# Binder swaps against molybdopterin-guanine dinucleotide biosynthesis protein B

The binder covered the edges of two β-strands, together with neighboring loops and a partly hydrophobic helix, on molybdopterin-guanine dinucleotide biosynthesis protein B from Nitrospirota. It was a 63-residue minibinder whose first and third strands paired with those edges while its helix lay alongside.

Target sequence: MSVPILSFVGRSNSGKTTLIERVIPELVRAGYKVATVKHAGHGFDLDTEGKDSWRHKQAGASSVVIISKSSLAMFADVSDHMNVEDVRERYLDASYDLILAEGWRSEGYPKIVVVRDQIGEVPVSQDGLLAVVSNKPVETSVPLLDPDDVAGVAALIIRHFPKSQRDDA

Starting binder: SNSAELFLIPAERPAPKGKGLEDVYRVILNLYQGDDAFQITSDFKDFNEAIESFDRLMKELLS

Here is the predicted structure of the unmutated complex.
């Protein structure tokens, strides 16, 4: 069985990253094993320390670099181009209960739309829309939640994505 | 060509109860595919579970 994906969509300054970070502890408290997935067109903003690790790979080393204080690093070439479904199937085993994806508006996954200072209707497709998270009143036919109501967002997620039956102990 | 980075690091996140932060072990997989990148992140309270996750991902990357 494939691990379910819930997408959080919204503009870069909507607060969707912060919401995801605040919701995860609530899901973990409810017994969920959660992974997140983020997609970026030009890579990620790494801090300066991450850049040094990247330089070792550019020199052609295919190695594990062990960093002290319970830290590990590995760098590798990979052979295949993967979409998000390939990533889920290959790298996220069946022990995960839920994947929270940041973005992927066009992928057809269930989604929560996060907006800030939106006026009127939220300009997104209703297909797969589970809720809108907004700091202001907006017109919508799905549940409308405040970004500070983290417990409410988590409860909605749990209702739509119940845990795997294997963990009913 | 395509490349990957895999990290296991100590990290902090908001605690489930009360206020403040809790310590976790964070496993991060970065996949770079031309102009695209994917980042997969998982947090673990237990170091052995983090190691098992890291080991599984490492094996998948090398297979």
């Amino acid at each position: 069985m494939s691990v379910p994906i819930l997408s959080f969509v919204g503009r870069s300054n909507s607060g969707k990253t912060t919401l995801i970070e605040r919701v995860i502890p609530e899901l973990v408290r409810a017994g969920y094993k959660v992974a997140t997935v983020k997609h970026a067109g030009h890579g990620f903003d790494l801090d300066t320390e991450g850049k040094d690790s990247w330089r070792h790979k550019q020199a052609g080393a295919s190695s594990v670099v062990i960093i002290s204080k319970s830290s590990l690093a590995m760098f590798a070439d990979v052979s295949d181009h993967m979409n998000v479904e390939d990533v889920r199937e290959r790298y996220l085993d069946a022990s995960y209960d839920l994947i929270l994806a940041e973005g992927w508006r066009s992928e057809g996954y269930p989604k929560i739309v996060v907006v800030r200072d939106q006026i009127g209707e939220v300009p997104v497709s209703q297909d797969g829309l589970l809720a809108v998270v907004s700091n202001k009143p907006v017109e919508t036919s799905v549940p409308l939640l405040d970004p500070d109501d983290v417990a409410g967002v988590a409860a909605l997620i749990i209702r739509h994505f119940p845990k795997s039956q294997r963990d009913d102990a | 060509s395509n490349s990957a980075e895999l990290f296991l690091i100590p990290a902090e996140r908001p605690a489930p109860k009360g206020k403040g932060l809790e310590d976790v072990y964070r496993v991060i997989l970065n996949l770079y595919q031309g102009d695209d990148a994917f980042q997969i992140t998982s947090d673990f309270k237990d170091f052995n579970e983090a190691i098992e996750s890291f080991d599984r991902l490492m094996k998948e990357l090398l297979s």

All structures here were modeled, and every effect on binding is a prediction rather than a measurement. Each trial made a swap in the baseline, the best design up to that point.

## 1. R13→W

Binder R13, in the first strand, only grazed target V28. For R13→W, predicted binding was higher, and the variant became the baseline. The tryptophan lay against target P25, V28 and R29, while R29 gained a hydrogen bond to the backbone of binder P14 and a salt bridge with binder E22. The broad ring probably suited this helical surface better than a positive charge near another arginine.

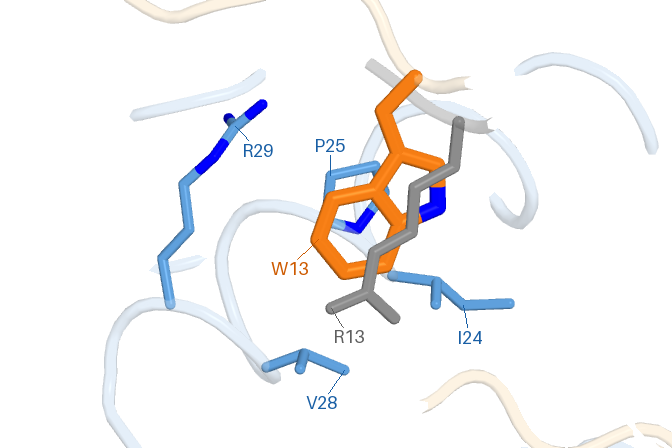
R13→W, with the old side chain in gray, the new one in orange, and target I24, P25, V28 and R29 in blue. Dashes in these pictures mark polar contacts in a single prediction; the text counts only contacts that most of the models share.

## 2. R56→N

R56, in the binder helix, formed a salt bridge with target D93. The binder with R56→N was expected to bind about as avidly as the baseline, so R56 stayed. Asparagine made no lasting target contact, though binder D35 gained a backbone hydrogen bond with target H42. The salt bridge seemed dispensable.

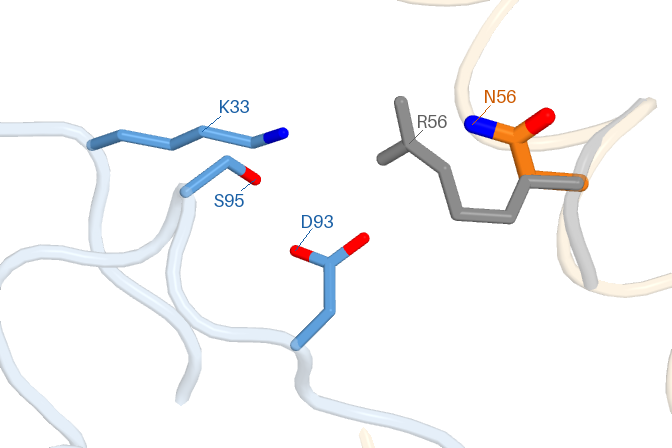
R56→N near target K33, D93 and S95.

## 3. F7→Y

Binder F7, in the first strand, rested on target L46, A73 and F75. In the model, F7→Y left binding essentially as it was, and the swap was not kept. Tyrosine held on to A73 and F75 and exchanged L46 for target T48. The shared aromatic ring likely did the work.

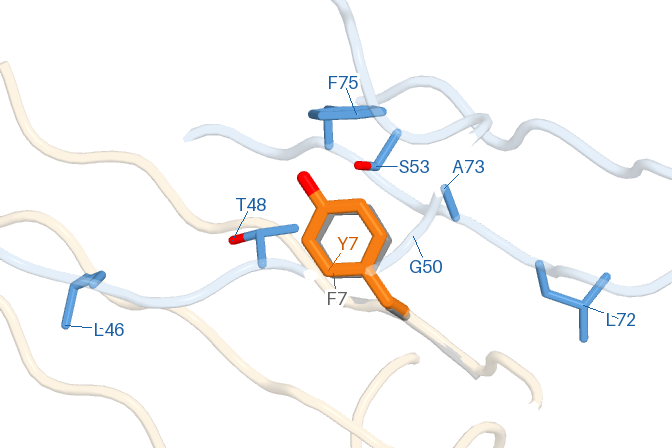
F7→Y among target L46, T48, A73 and F75.

## 4. L8→V

Next along that strand, binder L8 met target L72 through both packing and a backbone hydrogen bond. Given L8→V, the variant was expected to roughly equal the baseline in binding, and leucine remained. Valine preserved both interactions, suggesting that a shorter branched side chain sufficed.

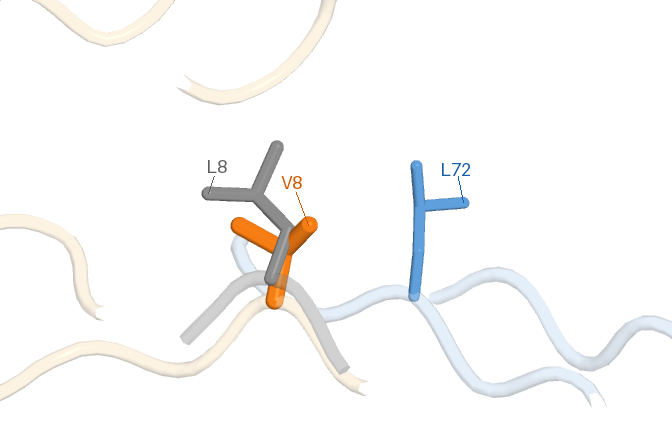
L8→V beside target L72.

## 5. L61→P

L61, near the end of the binder helix, touched target M74 and Y91. For L61→P, computed binding was lower, and the swap was dropped. Proline still met Y91 and made a backbone hydrogen bond to target R90, but the M74 contact vanished, as did the packing of binder R56 against target D93. Proline is short and lacks an amide hydrogen, so it may have both reduced packing and disturbed the helix.

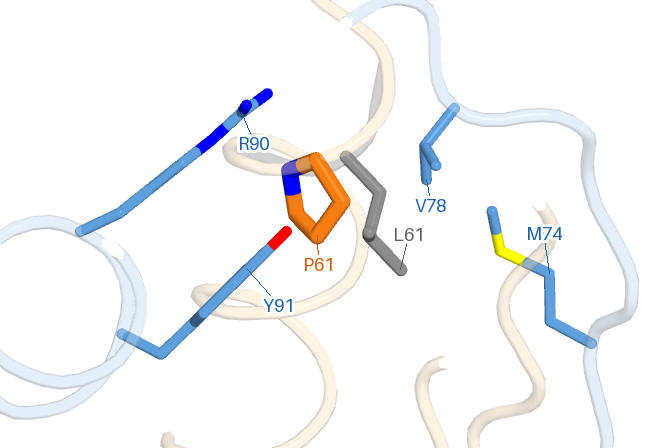
L61→P with target M74, V78, R90 and Y91.

## 6. P10→A

Binder P10, in the first strand, sat against S70 in a target loop. The binder with P10→A was predicted to bind about as avidly as the baseline, which kept its proline. Alanine merely brushed S70, so close packing there appeared unnecessary in this background.

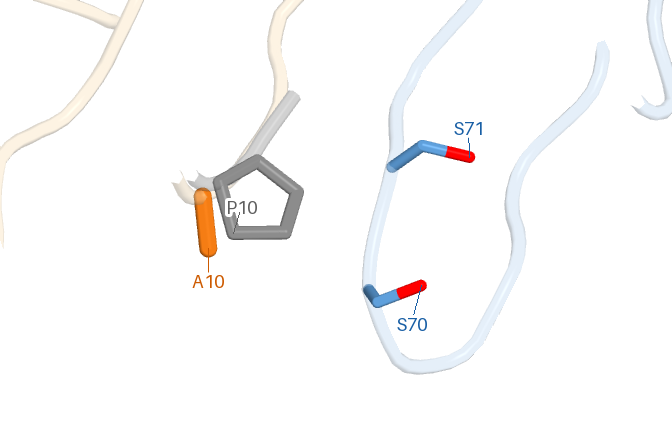
P10→A beside target S70 and S71.

## 7. P10→L

The same binder proline, against target S70, was next replaced with leucine. P10→L was predicted to weaken binding greatly and was discarded. The variant could not be placed reliably on the target, leaving no contacts to interpret. A bulkier side chain without proline's backbone restraint may have fitted poorly beside the loop.

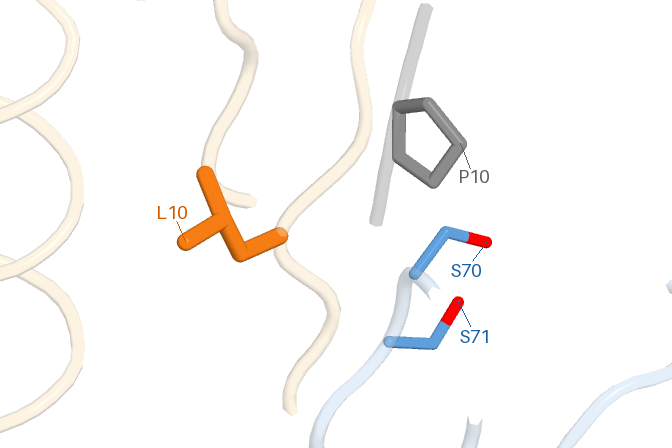
P10→L near target S70 and S71, with the variant laid onto the baseline's pose.

## 8. M58→I

M58, in the binder helix, leaned on target M74. Given M58→I, the variant was expected to be about level with the baseline in binding, and it was not carried forward. Isoleucine kept the M74 contact, apparently as an equivalent hydrophobic partner. New contacts elsewhere, including binder Y32 with target W54, brought no clear benefit.

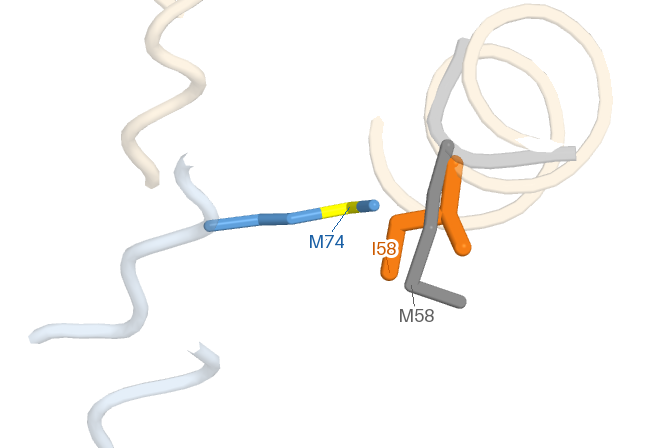
M58→I beside target M74.

## 9. M58→K

Binder M58, still against target M74, was then changed to lysine. For M58→K, modeled binding was higher, and the swap joined W13 in the baseline. Lysine also touched M74, so the contacts did not explain the gain. Possibly its hydrocarbon stem preserved the packing while its charged tip suited the surrounding water better than methionine or isoleucine did.

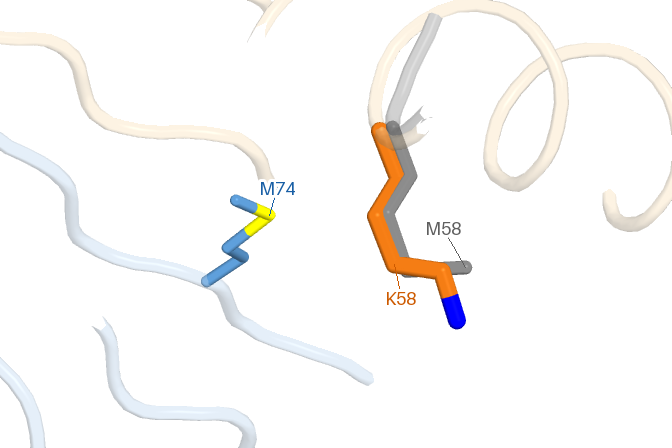
M58→K beside target M74.

## 10. R56→Y

Binder R56 still reached from the helix to form its salt bridge with target D93. The binder with R56→Y was expected to bind about as tightly as the baseline, and arginine was retained. Tyrosine instead lay on target Y91 and hydrogen-bonded to the backbone of target R90. Together with the asparagine result, this suggested a tolerant position.

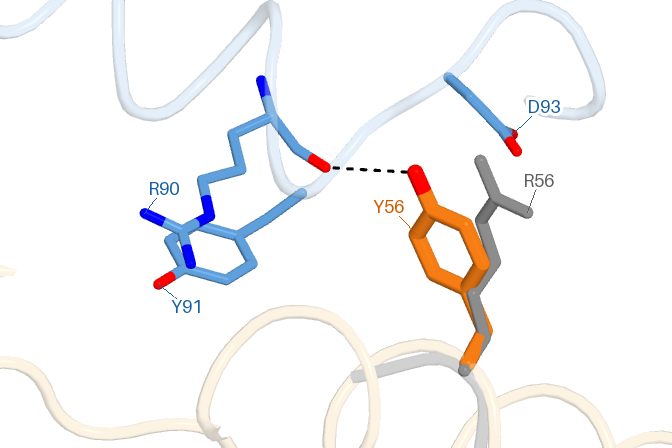
R56→Y with target R90, Y91 and D93.

## 11. E60→V

E60, in the binder helix, touched target Y91 and held target R90 through a salt bridge and a backbone hydrogen bond. In the model, E60→V greatly strengthened binding, and the variant became the baseline.

Valine nestled against target M82 and R90. Binder L29 and L31 left target Y91 and gained contacts with target V87 and N83, respectively. Binder N2 added a hydrogen bond to the backbone of target M82, while binder Q33 lost target H81. A compact nonpolar side chain probably let this region settle into a better fit, outweighing the lost charge pair.

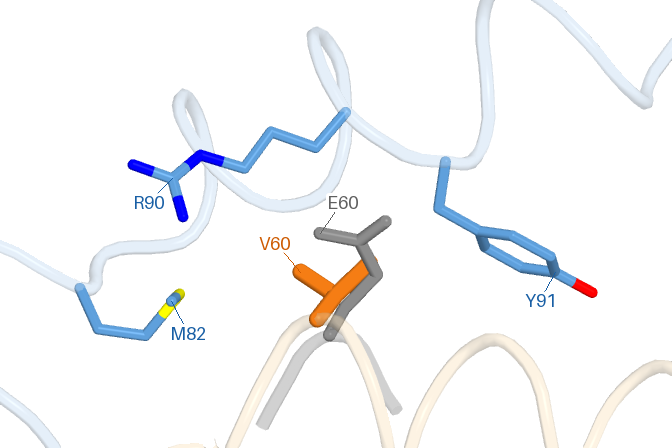
E60→V with target M82, R90 and Y91.

## 12. A4→G

Binder A4, in the first strand, paired backbone to backbone with target A76. Given A4→G, the variant was expected to roughly match the baseline in binding, so alanine stayed. Glycine kept that hydrogen bond, which needs no side chain. Some contacts elsewhere lapsed at little apparent cost, including the packing of binder L6 against target M74.

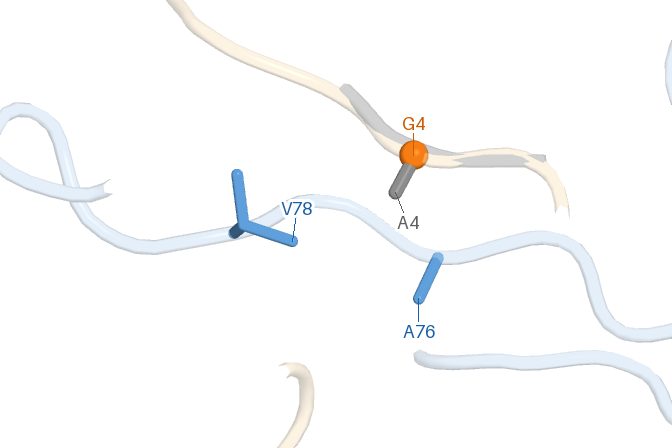
A4→G near target A76 and V78.

## 13. L6→N

Binder L6, within the paired stretch of the first strand, lay against target M74 and shared a backbone hydrogen bond with it. For L6→N, predicted binding was far lower, and the swap was rejected.

Asparagine found no stable target contact, and the binder shifted. Binder N2 lost its hydrogen bonds to target V78, D80 and M82, while binder W13 and R26 moved onto the target loop at S70. A polar amide, also a poorer strand former than leucine, likely undermined the pairing that held the binder in place.

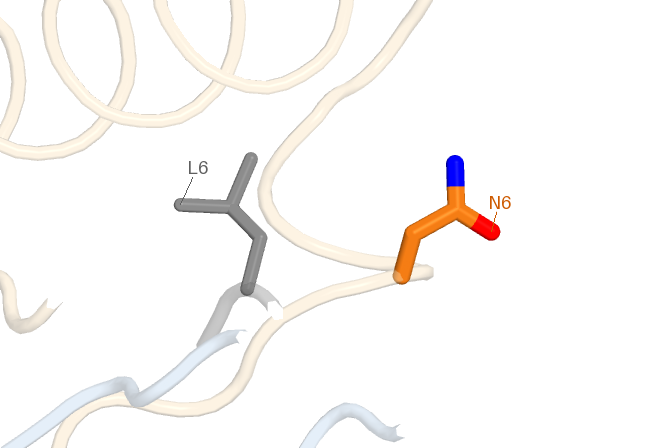
L6→N, with the baseline binder laid onto the variant's pose and no target residue near enough to draw.

## 14. A37→H

Binder A37, in the third strand, touched target F44 and made a backbone hydrogen bond with target A40. The binder with A37→H was predicted to bind about as avidly as the baseline and was set aside. Histidine kept the bond and leaned on A40 instead of F44, which also lost contact with binder N30 and Q39. The preserved strand pairing may have mattered more than this loop packing.

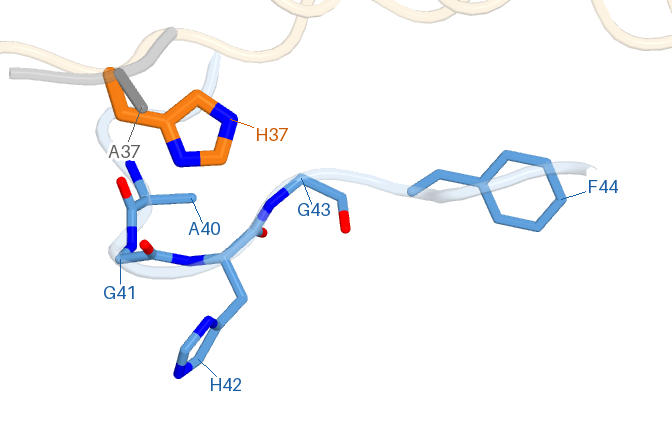
A37→H along the target stretch from A40 to F44.

## 15. I9→T

Binder I9, in the first strand, made only glancing contact with target S70 and S71. I9→T left computed binding about the same and was not adopted. Threonine stayed just as peripheral, which probably explained why the added polarity mattered little.

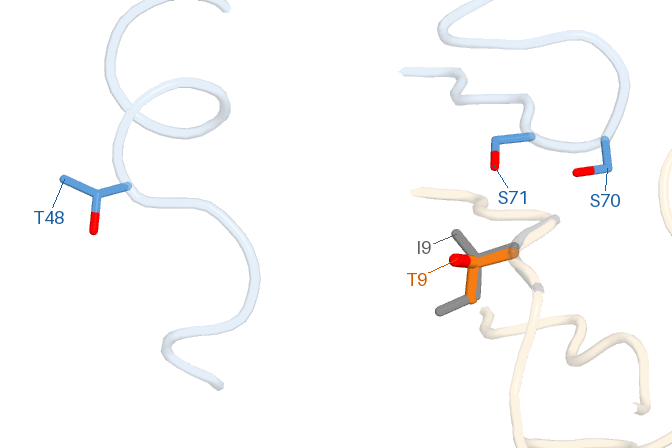
I9→T near target T48, S70 and S71.

## 16. L62→E

L62, at the end of the binder helix, contacted target M74. Given L62→E, the variant was expected to bind on a par with the baseline, which went unchanged. Glutamate still reached M74, although a few other contacts, such as binder F54 with target A73, were lost. At the helix end, its charge could plausibly remain in water.

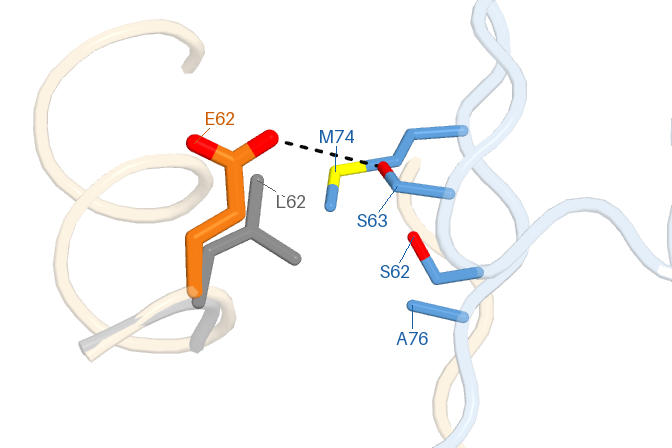
L62→E with target S62, S63, M74 and A76.

## 17. P10→A

This swap recurred on a baseline that now included K58 and V60, in which binder P10 only skimmed target S70. For P10→A, predicted binding was lower, and proline stayed.

Alanine skimmed S70 too, but binder I40, S42 and F44 lost their packing against target V87, Y96 and K33, respectively. Binder R56 gained polar contacts with target Y91 and D93, evidently without compensating. The contrast with trial 6 suggested that the value of proline's rigidity depended on the rest of the binder.

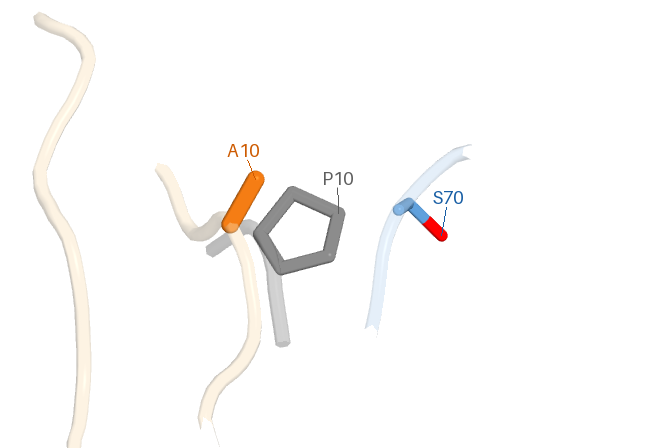
P10→A beside target S70.

## 18. E5→R

Binder E5, in the first strand, lay across target F75. The binder with E5→R was expected to bind about as avidly as the baseline, so glutamate remained. Arginine kept the F75 contact and formed a salt bridge with target D47, while binder F7 gained target W54. The new charge pair may have repaid little more than the cost of shedding water.

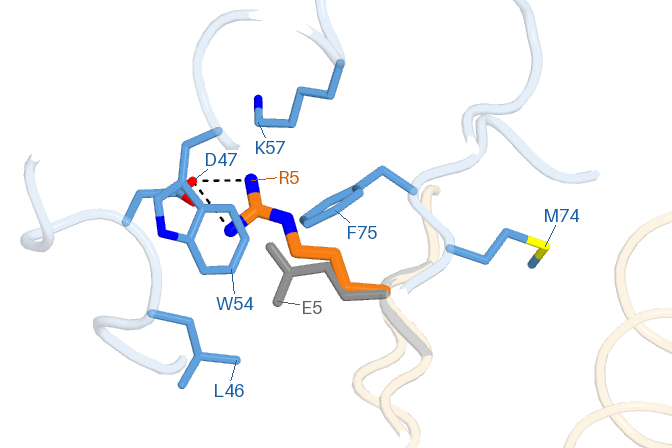
E5→R with target D47, W54 and F75.

## 19. E5→V

Binder E5, still on target F75, was also replaced with valine. In the model, E5→V left binding much as it was, and the baseline stood. Valine touched F75 as well, though binder F7 lost target L46. Since acidic, basic and nonpolar residues fared alike, charge seemed unimportant here.

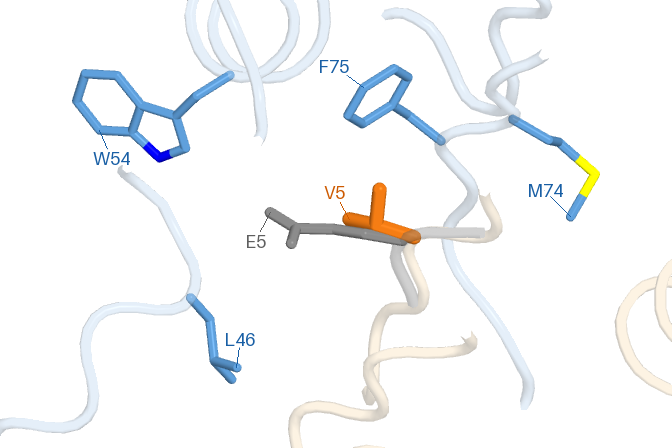
E5→V with target L46, W54, M74 and F75.

## The best design

The best design carried R13→W/M58→K/E60→V. Its predicted binding was far stronger than that of the starting binder, and its interface was modeled with confidence.

Final binder: SNSAELFLIPAEWPAPKGKGLEDVYRVILNLYQGDDAFQITSDFKDFNEAIESFDRLKKVLLS

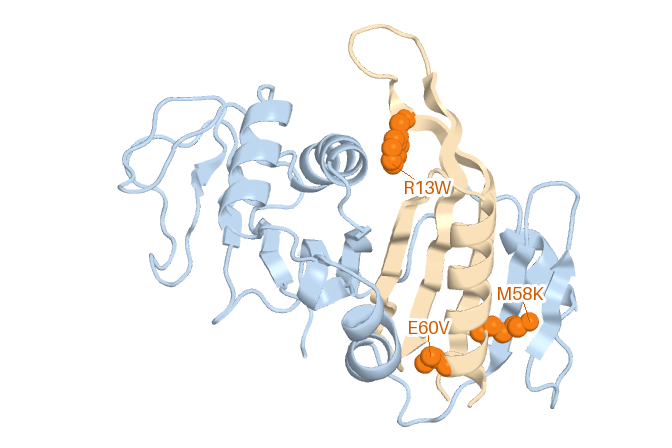
The final complex, with the target in pale blue, the binder in pale orange, and the side chains from R13→W/M58→K/E60→V as orange spheres.

## What this target wants from a binder

The predictions favored a binder that paired with both target strand edges. Binder N2, A4, L6 and L8 made backbone hydrogen bonds with target V78, A76, M74 and L72, while binder A37, Q39 and T41 did so with target A40, K38 and T36. Hydrophobic side chains accompanied this pairing, with binder L6 and L61 on target M74, binder F7 on target F75, and binder F38 and I40 on the target helix around V84 and V87.

On that framework, the predictions favored a broad aromatic side chain at binder position 13, against target P25 and V28, and a compact nonpolar one at position 60, against target M82 and R90. They also preferred lysine at binder position 58, for reasons the contacts left open. Salt bridges from binder positions 5 and 56 offered no clear advantage, and positions 4, 7, 8, 9, 37 and 62 each tolerated the swap tried there.

The predictions argued against asparagine at binder position 6 and proline in the helix at position 61. They favored keeping binder P10, where leucine was very costly and alanine was tolerated in only one of two backgrounds.